# Interface mutations in a minibinder against NrdR

The target was the transcriptional repressor NrdR from Syntrophus, possibly a single domain of it.

Target sequence: MSSAGDLIDAYCLRCKLTLSHVVLFEVRGIIQKVKCRTCGAEHKYRGTKPERQPGVAPLKRTGARDRATPPSASKPEKVKPVLKEWTQKSGDLKDEGELRIYSLQESYSRGDVIRHPSFGIGFVEKIISETRMDVLFQDALRRMAMNIKAP

Starting minibinder: SRRRREREYREHRRLMQRYVYRYGGEEVDPEPLRRYGRMLLRQFREEEMTSQEFIREFYRIFRQLVRRRREELAQ

The predicted pose of the binder on its target:
């Protein structure tokens, strides 16, 4: 039930309450960003529990303990590959200065080219539903919300 | 319609005000209830949620603030 365009319960870092959010986008099925429906803030998805005190910092964090580092917390900076398909499509663009800026409230069609404030130029590859599409960016294919408005 | 949305907005604002008046004090801290209620009212007015969603979310906010108040007073 939880994909781009859907509602999901999440802890809002700004409100400090567990509230309804809209899923903004996901990468390979993993929700990345949500928008709080109370305050409007957009932030990373961190589940429904407060992100407070993940635990006391271990007093004895010796190298002898081979605790697998938490997968997301202490990994080295990731190398972000540039997708070949994006490079090819980007190179074929005739005019990129007048692109529509991505808006959560707008609808898009397959083949549209958009500009995202954080991810740059995106190519709409697939329309999944009235509120969900796949967009190819330089660093990733993102499943993104669109056409989100109250009835 | 716009007129229906405006009427619903006023009804929702009145709901918030009634809860602040009736339960504000030992049951819930009235200031954050009013603050978050106004945020939610703005989202409703901007058509980011339906009337049913507003009411559900308002009660969710209220219940969380009641729990927080109980925890504060138990200290």
């Amino acid at each position: 039930m939880s994909s781009a365009g859907d509602l999901i319960d999440a802890y809002c870092l700004r409100c400090k309450l567990t509230l309804s959010h809209v899923v903004l986008f996901e990468v390979r099925g993993i929700i990345q960003k949500v928008k709080c429906r109370t305050c409007g803030a957009e932030h990373k998805y961190r589940g429904t529990k407060p992100e407070r005190q993940p635990g006391v910092a271990p007093l004895k964090r010796t190298g002898a303990r081979d605790r697998a580092t938490p997968p997301s917390a202490s990994k080295p900076e990731k190398v972000k590959p540039v997708l070949k398909e994006w490079t090819q499509k980007s190179g074929d663009l005739k005019d990129e200065g007048e692109l529509r800026i991505y808006s959560l409230q707008e609808s898009y069609s397959r083949g549209d080219v958009i500009r995202h404030p954080s991810f740059g130029i995106g190519f709409v590859e697939k329309i999944i539903s009235e509120t969900r599409m796949d967009v190819l960016f330089q660093d990733a294919l993102r499943r993104m919300a669109m056409n989100i408005k109250a009835p | 319609s716009r007129r229906r949305r405006e009427r619903e907005y006023r009804e929702h604002r009145r709901l918030m005000q009634r809860y602040v008046y009736r339960y504000g004090g030992e049951e819930v801290d009235p200031e954050p209830l009013r603050r978050y209620g106004r945020m939610l009212l703005r989202q409703f007015r901007e058509e980011e949620m339906t009337s049913q969603e507003f009411i559900r979310e308002f009660y969710r906010i209220f219940r969380q603030l009641v729990r927080r108040r109980r925890e504060e007073l138990a200290q």

All structures and binding outcomes were predicted computationally, and none was measured.

## Q43G + E48R + Q64R

In the starting design, the first parent, binder Gln43 lay against target Arg37 and Thr38, and the binder's Glu48 backbone hydrogen-bonded to that arginine. Binder Gln64 touched target Leu17 and bonded to the backbone of target Thr18. Mutating all three sharply lowered predicted affinity, and no reliable complex emerged. Glycine may have both removed packing and loosened helix 2.

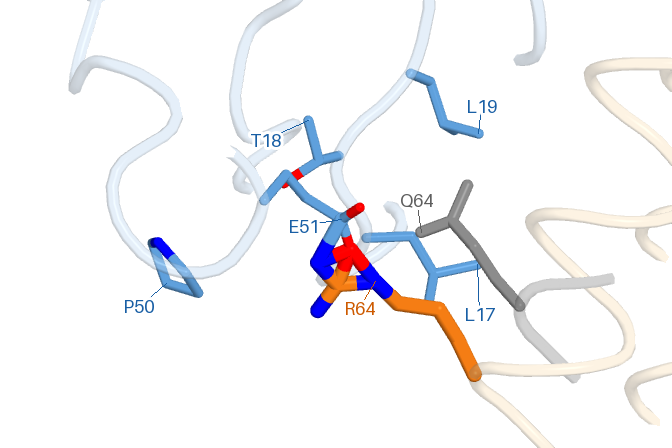
Q64R near target Leu17, Thr18 and Leu19, with the old side chain gray, the new one orange and target residues blue. These views use one predicted model apiece and draw its polar contacts as dashes; the text goes by what most predictions agree on, which may be fewer bonds.

## Y36H + R60A + I61T + Q64N

Binder Tyr36 contacted target Cys15 and Leu17, binder Arg60 paired with target Asp9, and binder Ile61 covered target Leu19. Replacing them while shortening Gln64 was predicted to diminish binding greatly. The binder's placement became uncertain, plausibly because alanine cannot form a salt bridge and threonine offers less nonpolar surface.

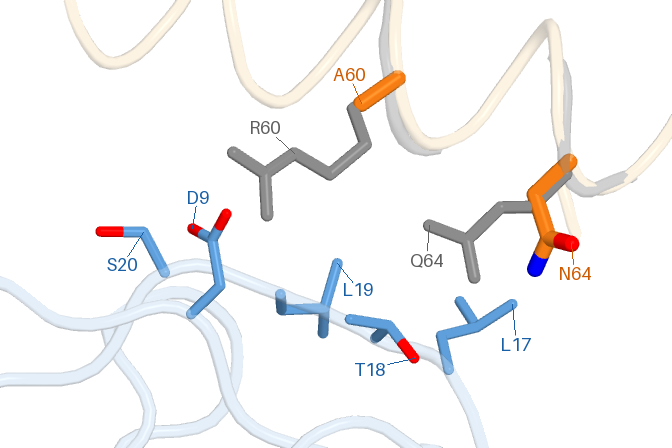
Q64N and R60A, overlaid on the parent's pose, near target Asp9 and Thr18.

## Q43L + T50S + I61L

Alongside binder Gln43 and Ile61, this variant altered Thr50, which rested on target Pro151. Predicted affinity fell steeply, leaving no dependable pose. Leucine lacks glutamine's polar amide and branches differently from isoleucine, so either polarity or shape may have mattered.

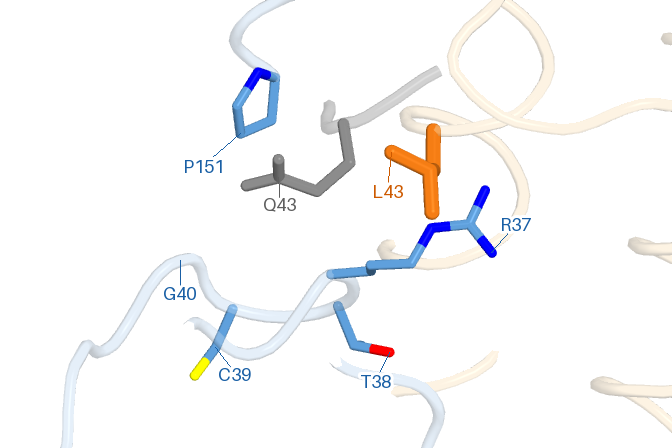
Q43L beside target Arg37, Thr38 and Pro151.

## Q43N + E57N + Q64S

Binder Glu57, which met target Leu19 and hydrogen-bonded to the backbone of target Ser20, was shortened together with both interface glutamines. The result was a large fall in predicted affinity. Binder Asn43 bonded to the target backbone at Arg37 and Thr38, but Asn57 only grazed the target, and Ser64 retained only target Leu17. The shorter side chains at 57 and 64 apparently could not reach the target strand's backbone, and the new bonds did not compensate.

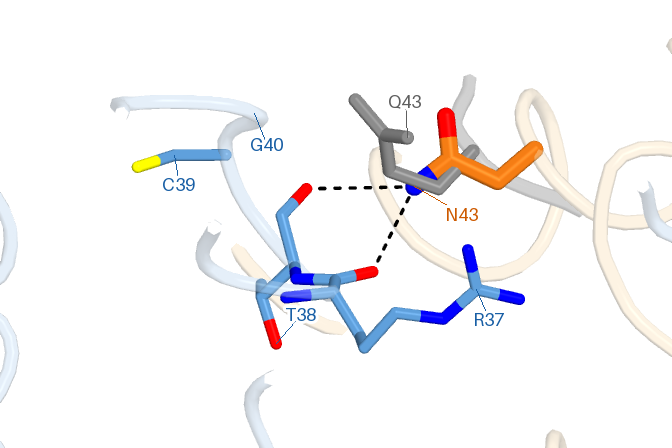
Q43N beside target Arg37, Thr38 and Cys39.

## Y36P + E57D + L65S + R68H

Binder Arg68 hydrogen-bonded to the backbone of target Lys16, while binder Leu65 brushed target Leu17. Changing them with Tyr36 and Glu57 was predicted to diminish binding severely. No trustworthy complex remained; proline, which lacks a backbone amide hydrogen, may have disrupted helix 2.

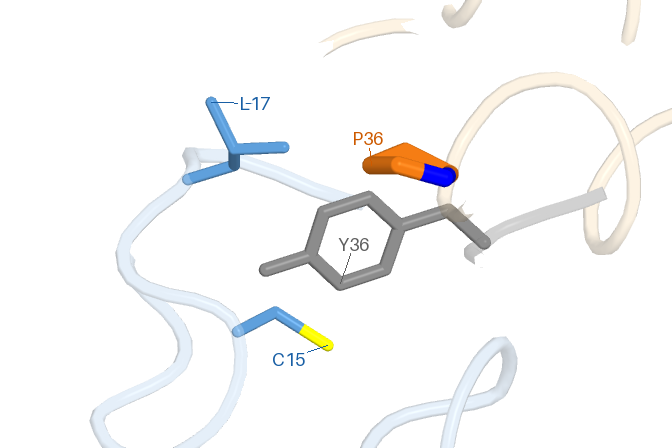
Y36P next to target Cys15 and Leu17.

## Y36W + M39P + M49W + L65I

Two binder methionines were mutated along with Tyr36 and Leu65: Met39, which lay on target Thr38 and Cys39, and Met49, which lay on target Arg37. Predicted affinity dropped far below the parent's, and the new contacts could not be assigned. A helical proline and two bulky tryptophans were all possible causes.

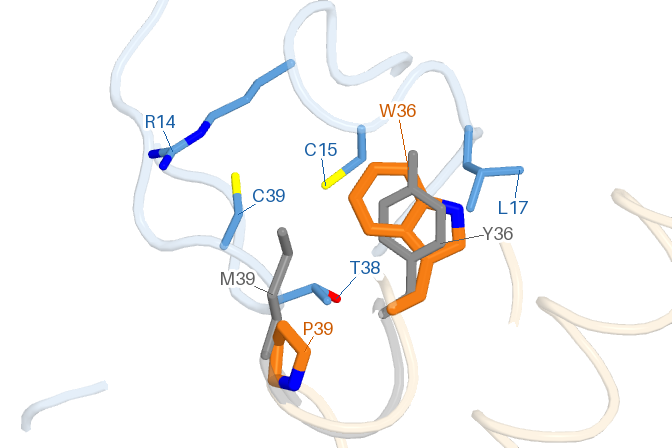
Y36W and M39P near target Cys15, Leu17, Thr38 and Cys39.

## R5T + Q43F + E48D

Binder Arg5 had no consistent partner, whereas Gln43 and Glu48 both engaged target Arg37. Their replacement brought a heavy loss of predicted affinity and an unresolved binding mode. A rigid phenyl ring may have fitted the target loop less readily than flexible glutamine.

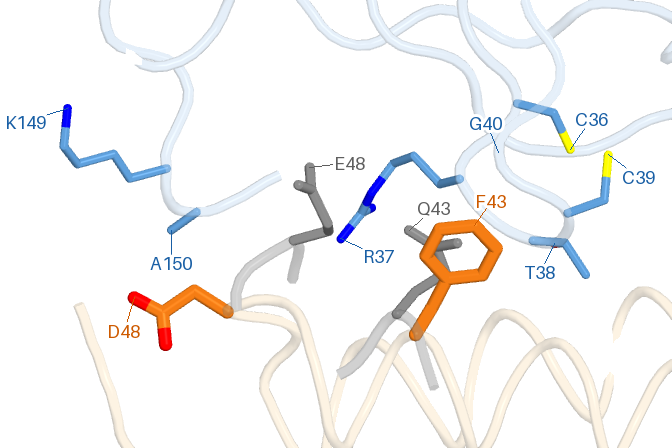
Q43F and E48D near target Arg37, Thr38 and Lys149.

## Q43R + E57D + R60F

This variant changed binder Gln43 at the target loop, Glu57 beside target Ser20, and Arg60 opposite target Asp9. Binding was predicted to diminish greatly, with no credible pose. Phenylalanine could not preserve the salt bridge, and the new arginine may have been repelled by target Arg37.

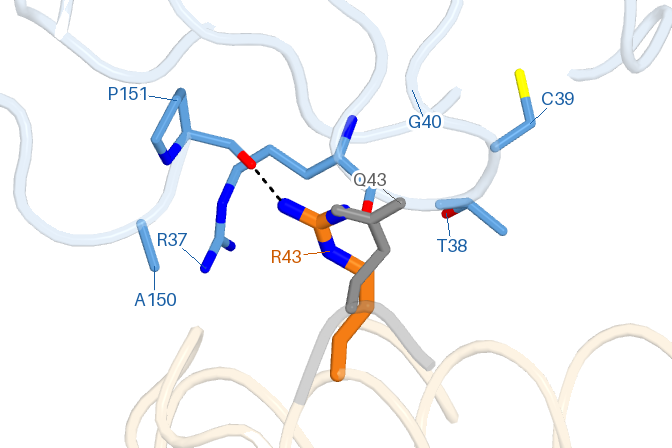
Q43R beside target Arg37, Thr38 and Pro151.

## Y36A + E53F + E57P + R68K

Binder Glu53 formed a salt bridge with target Arg37, while Tyr36, Glu57 and Arg68 each bonded to the target backbone. With all four replaced, predicted affinity plunged and the arrangement became unreliable. Loss of the charge pair and a proline within helix 3 probably contributed.

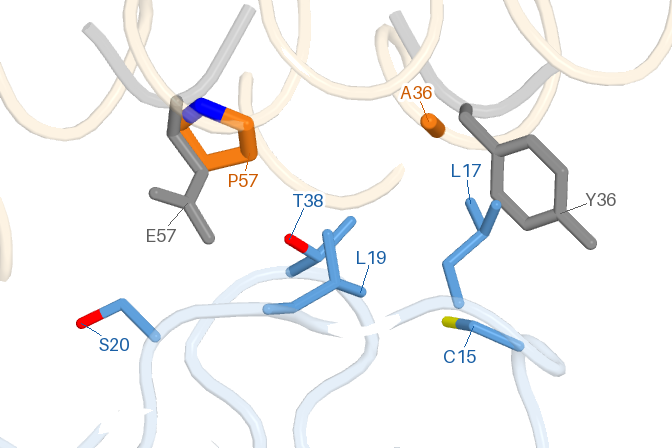
Y36A and E57P, superposed on the parent's pose, near target Cys15, Leu17, Leu19 and Ser20.

## Y36W + E48V + E53M + L65N

These mutations affected binder Tyr36 and Leu65, beside target Leu17, and binder Glu48 and Glu53, beside target Arg37. They were predicted to diminish binding strongly. The geometry was uncertain, but uncharged methionine would be expected to leave the arginine without its salt bridge.

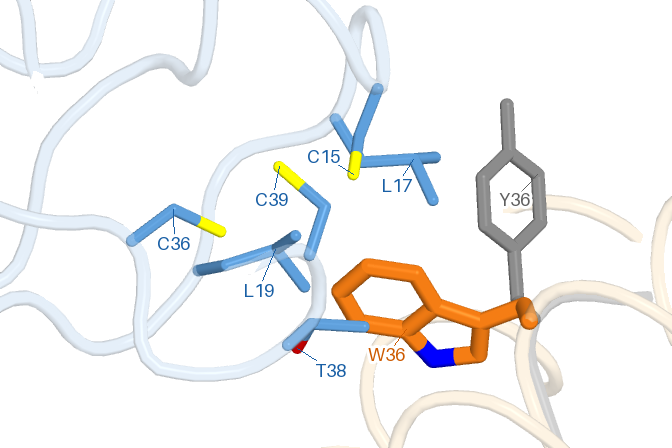
Y36W, placed in the parent's pose, near target Cys15 and Leu17.

## E53D + E57A + Q64S

Binder Glu53, Glu57 and Gln64, the polar partners of target Arg37, Ser20 and Thr18 respectively, were all shortened. Predicted affinity fell sharply, and no clear pose was found. Aspartate keeps the charge but sacrifices reach, and the other two mutations probably cost hydrogen bonds to the target strand.

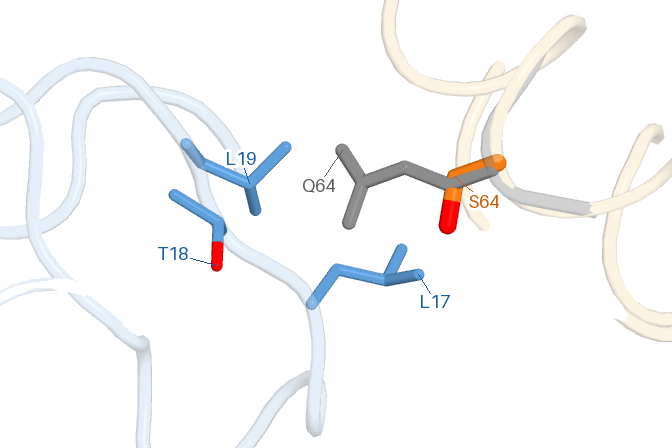
Q64S, overlaid on the parent's pose, beside target Leu17, Thr18 and Leu19.

## Q43M + T50I + E53A

Nonpolar residues replaced binder Gln43 and Glu53, which contacted target Arg37, and binder Thr50, which contacted target Pro151. A large decline in predicted affinity followed, without interpretable contacts. Removing polar partners from around a charged target residue was a plausible cause.

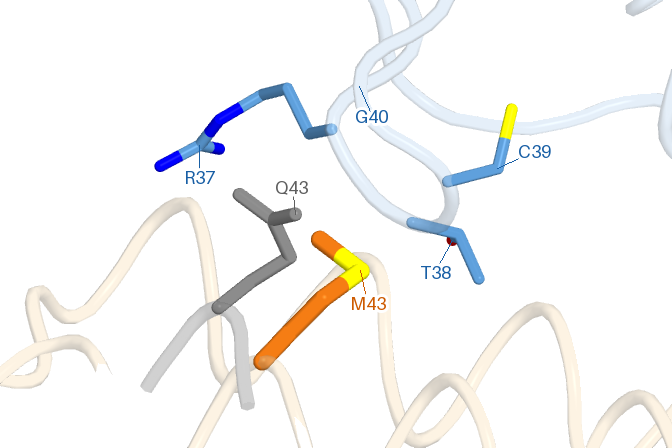
Q43M, superposed on the parent's pose, beside target Arg37 and Thr38.

## L40R + E53W + I61Y

Binder Leu40 sat against target Thr38, and binder Ile61 against target Leu19. Enlarging both, together with Glu53, was predicted to diminish binding severely. No convincing complex formed, perhaps because charge and bulk disturbed this packing while the salt bridge to target Arg37 was lost.

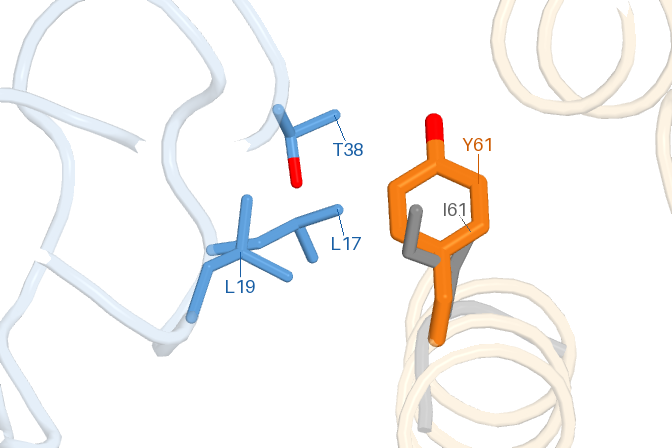
I61Y near target Leu17, Leu19 and Thr38.

## Y36M + Q43D + E53D + E57S

Here binder Tyr36, which touched target Cys15, was exchanged, and three partners of target Arg37 or Ser20 were shortened. Predicted affinity was far lower and the pose doubtful. Insufficient polar reach may again have contributed, although no single mutation could be blamed.

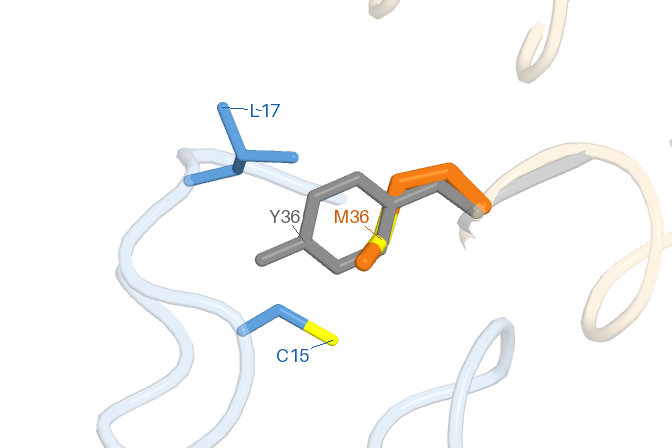
Y36M, placed in the parent's pose, next to target Cys15 and Leu17.

## E53R + E57K + L65I

The binder glutamates facing target Arg37 and Ser20 became basic, and binder Leu65, near target Leu17, became isoleucine. This combination was predicted to diminish binding greatly. The binder had no well-defined position, consistent with repulsion from target Arg37.

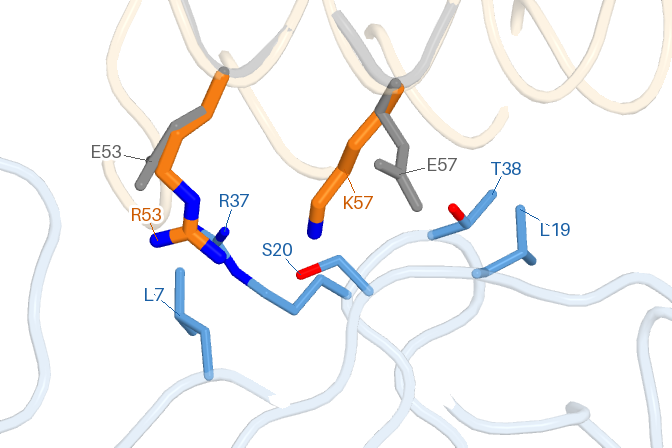
E57K and E53R, overlaid on the parent's pose, near target Leu19, Ser20 and Arg37.

## L15M + Y36I + E46A + E48G

Binder Leu15 and Glu46 had no lasting target contacts. Tyr36 packed against target Cys15 and Leu17 and bonded to the former's backbone, while binder Glu48 held target Arg37 through its own backbone. Predicted affinity rose, and this variant became the parent.

Binder Ile36 kept the contact with target Leu17 but lost target Cys15, suggesting that nonpolar packing sufficed here. Binder Gly48 preserved the backbone bond, Ala46 lightly touched target Ala150, and binder Met15 made no steady contact. Removing two negative charges or freeing the loop may have helped, but the individual effects were not separated.

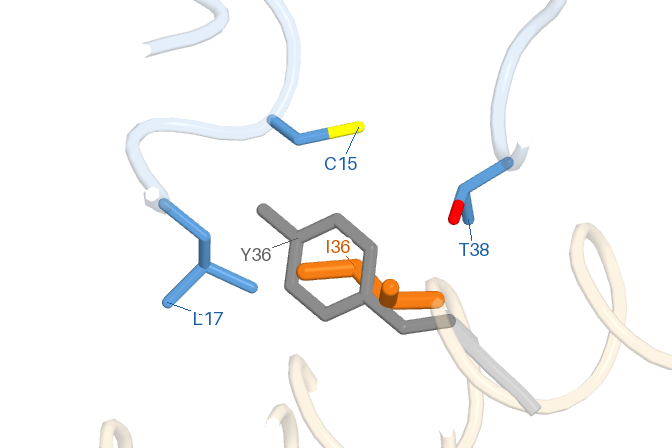
Y36I near target Cys15, Leu17 and Thr38.

## Q43S + E57R + I61T + Q64M

In the new parent, binder Ile61 touched target Leu17 and Leu19, binder Gln43 lay on the target loop, and Glu57 and Gln64 bonded to the strand backbone. Mutating these four made predicted affinity fall steeply, so the parent was retained. No reliable pose remained, probably because packing and hydrogen bonding were weakened together.

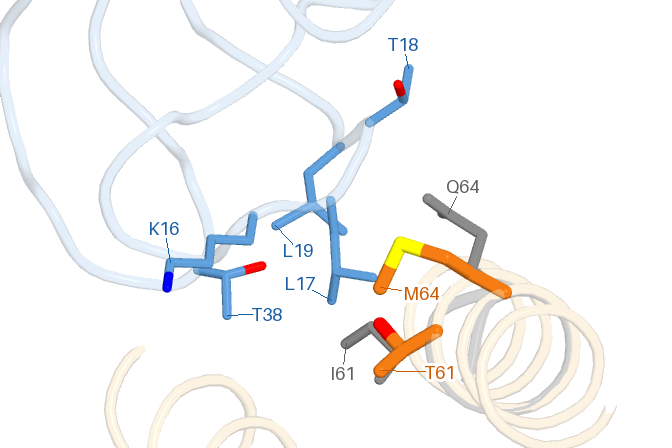
Q64M and I61T, superposed on the parent's pose, beside target Leu17, Thr18 and Leu19.

## V20L + L33F + E47G

Binder Val20 and Leu33 made no stable target contact, and Glu47 only skimmed target Lys149 and Ala150. The mutations were predicted to boost binding and were kept.

Binder Leu20 and Phe33 still lacked steady target partners, Gly47 grazed target Lys149, and the binder's unchanged Gln43 gained packing against target Pro151. These contacts did not clearly explain the gain. Better packing within the binder or a more adaptable loop may have contributed.

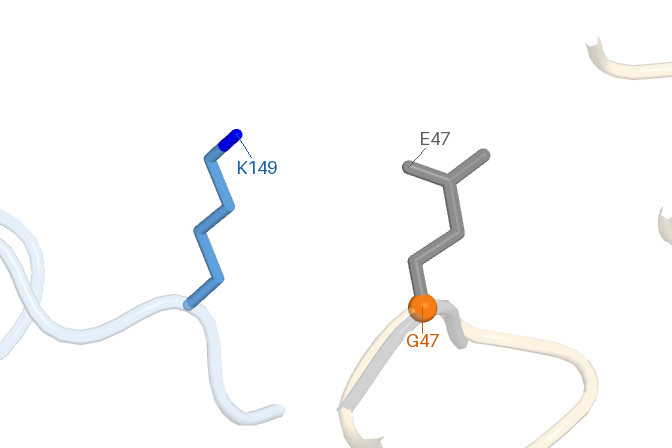
E47G next to target Lys149.

## The final design and what the predictions favor

The last variant was the best overall. It carried L15M + V20L + L33F + Y36I + E46A + E47G + E48G, and its predicted affinity was far above that of the starting design.

Final sequence: SRRRREREYREHRRMMQRYLYRYGGEEVDPEPFRRIGRMLLRQFRAGGMTSQEFIREFYRIFRQLVRRRREELAQ

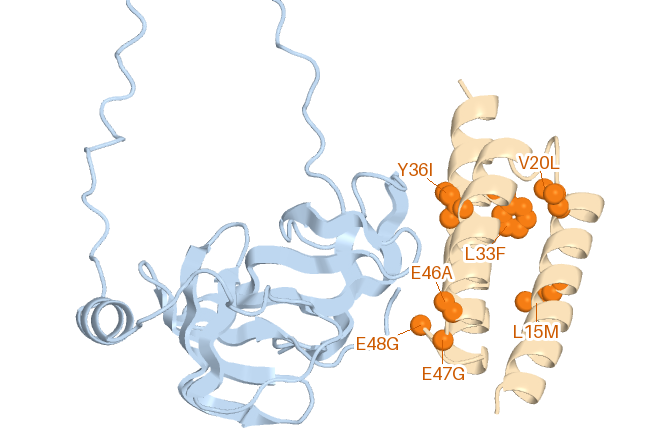
The final complex, with the target pale blue, the binder pale orange and side chains that differ from the start as orange spheres.

The predictions favor keeping the long polar side chains of binder helix 3. Glu53 and Arg60 formed salt bridges with target Arg37 and Asp9, while binder Glu57, Gln64 and Arg68 reached the target backbone at Ser20, Thr18 and Lys16, respectively. Beside them, aliphatic binder residues Ile36, Ile61 and Leu65 covered the patch formed by target Leu17 and Leu19. Binder Met39, Leu40 and Gln43 packed around target Thr38, and binder Gln43 and Ala46 met target Pro151.

Small residues at binder positions 46 to 48 accompanied both gains, as did nonpolar exchanges outside the interface. Because mutations always came in groups, preferences at single positions remain inferences. The predictions nevertheless disfavor helical prolines, replacement of Gln43 or Ile61, and shortening, neutralizing or reversing the charge of the polar side chains that helix 3 presents to the target.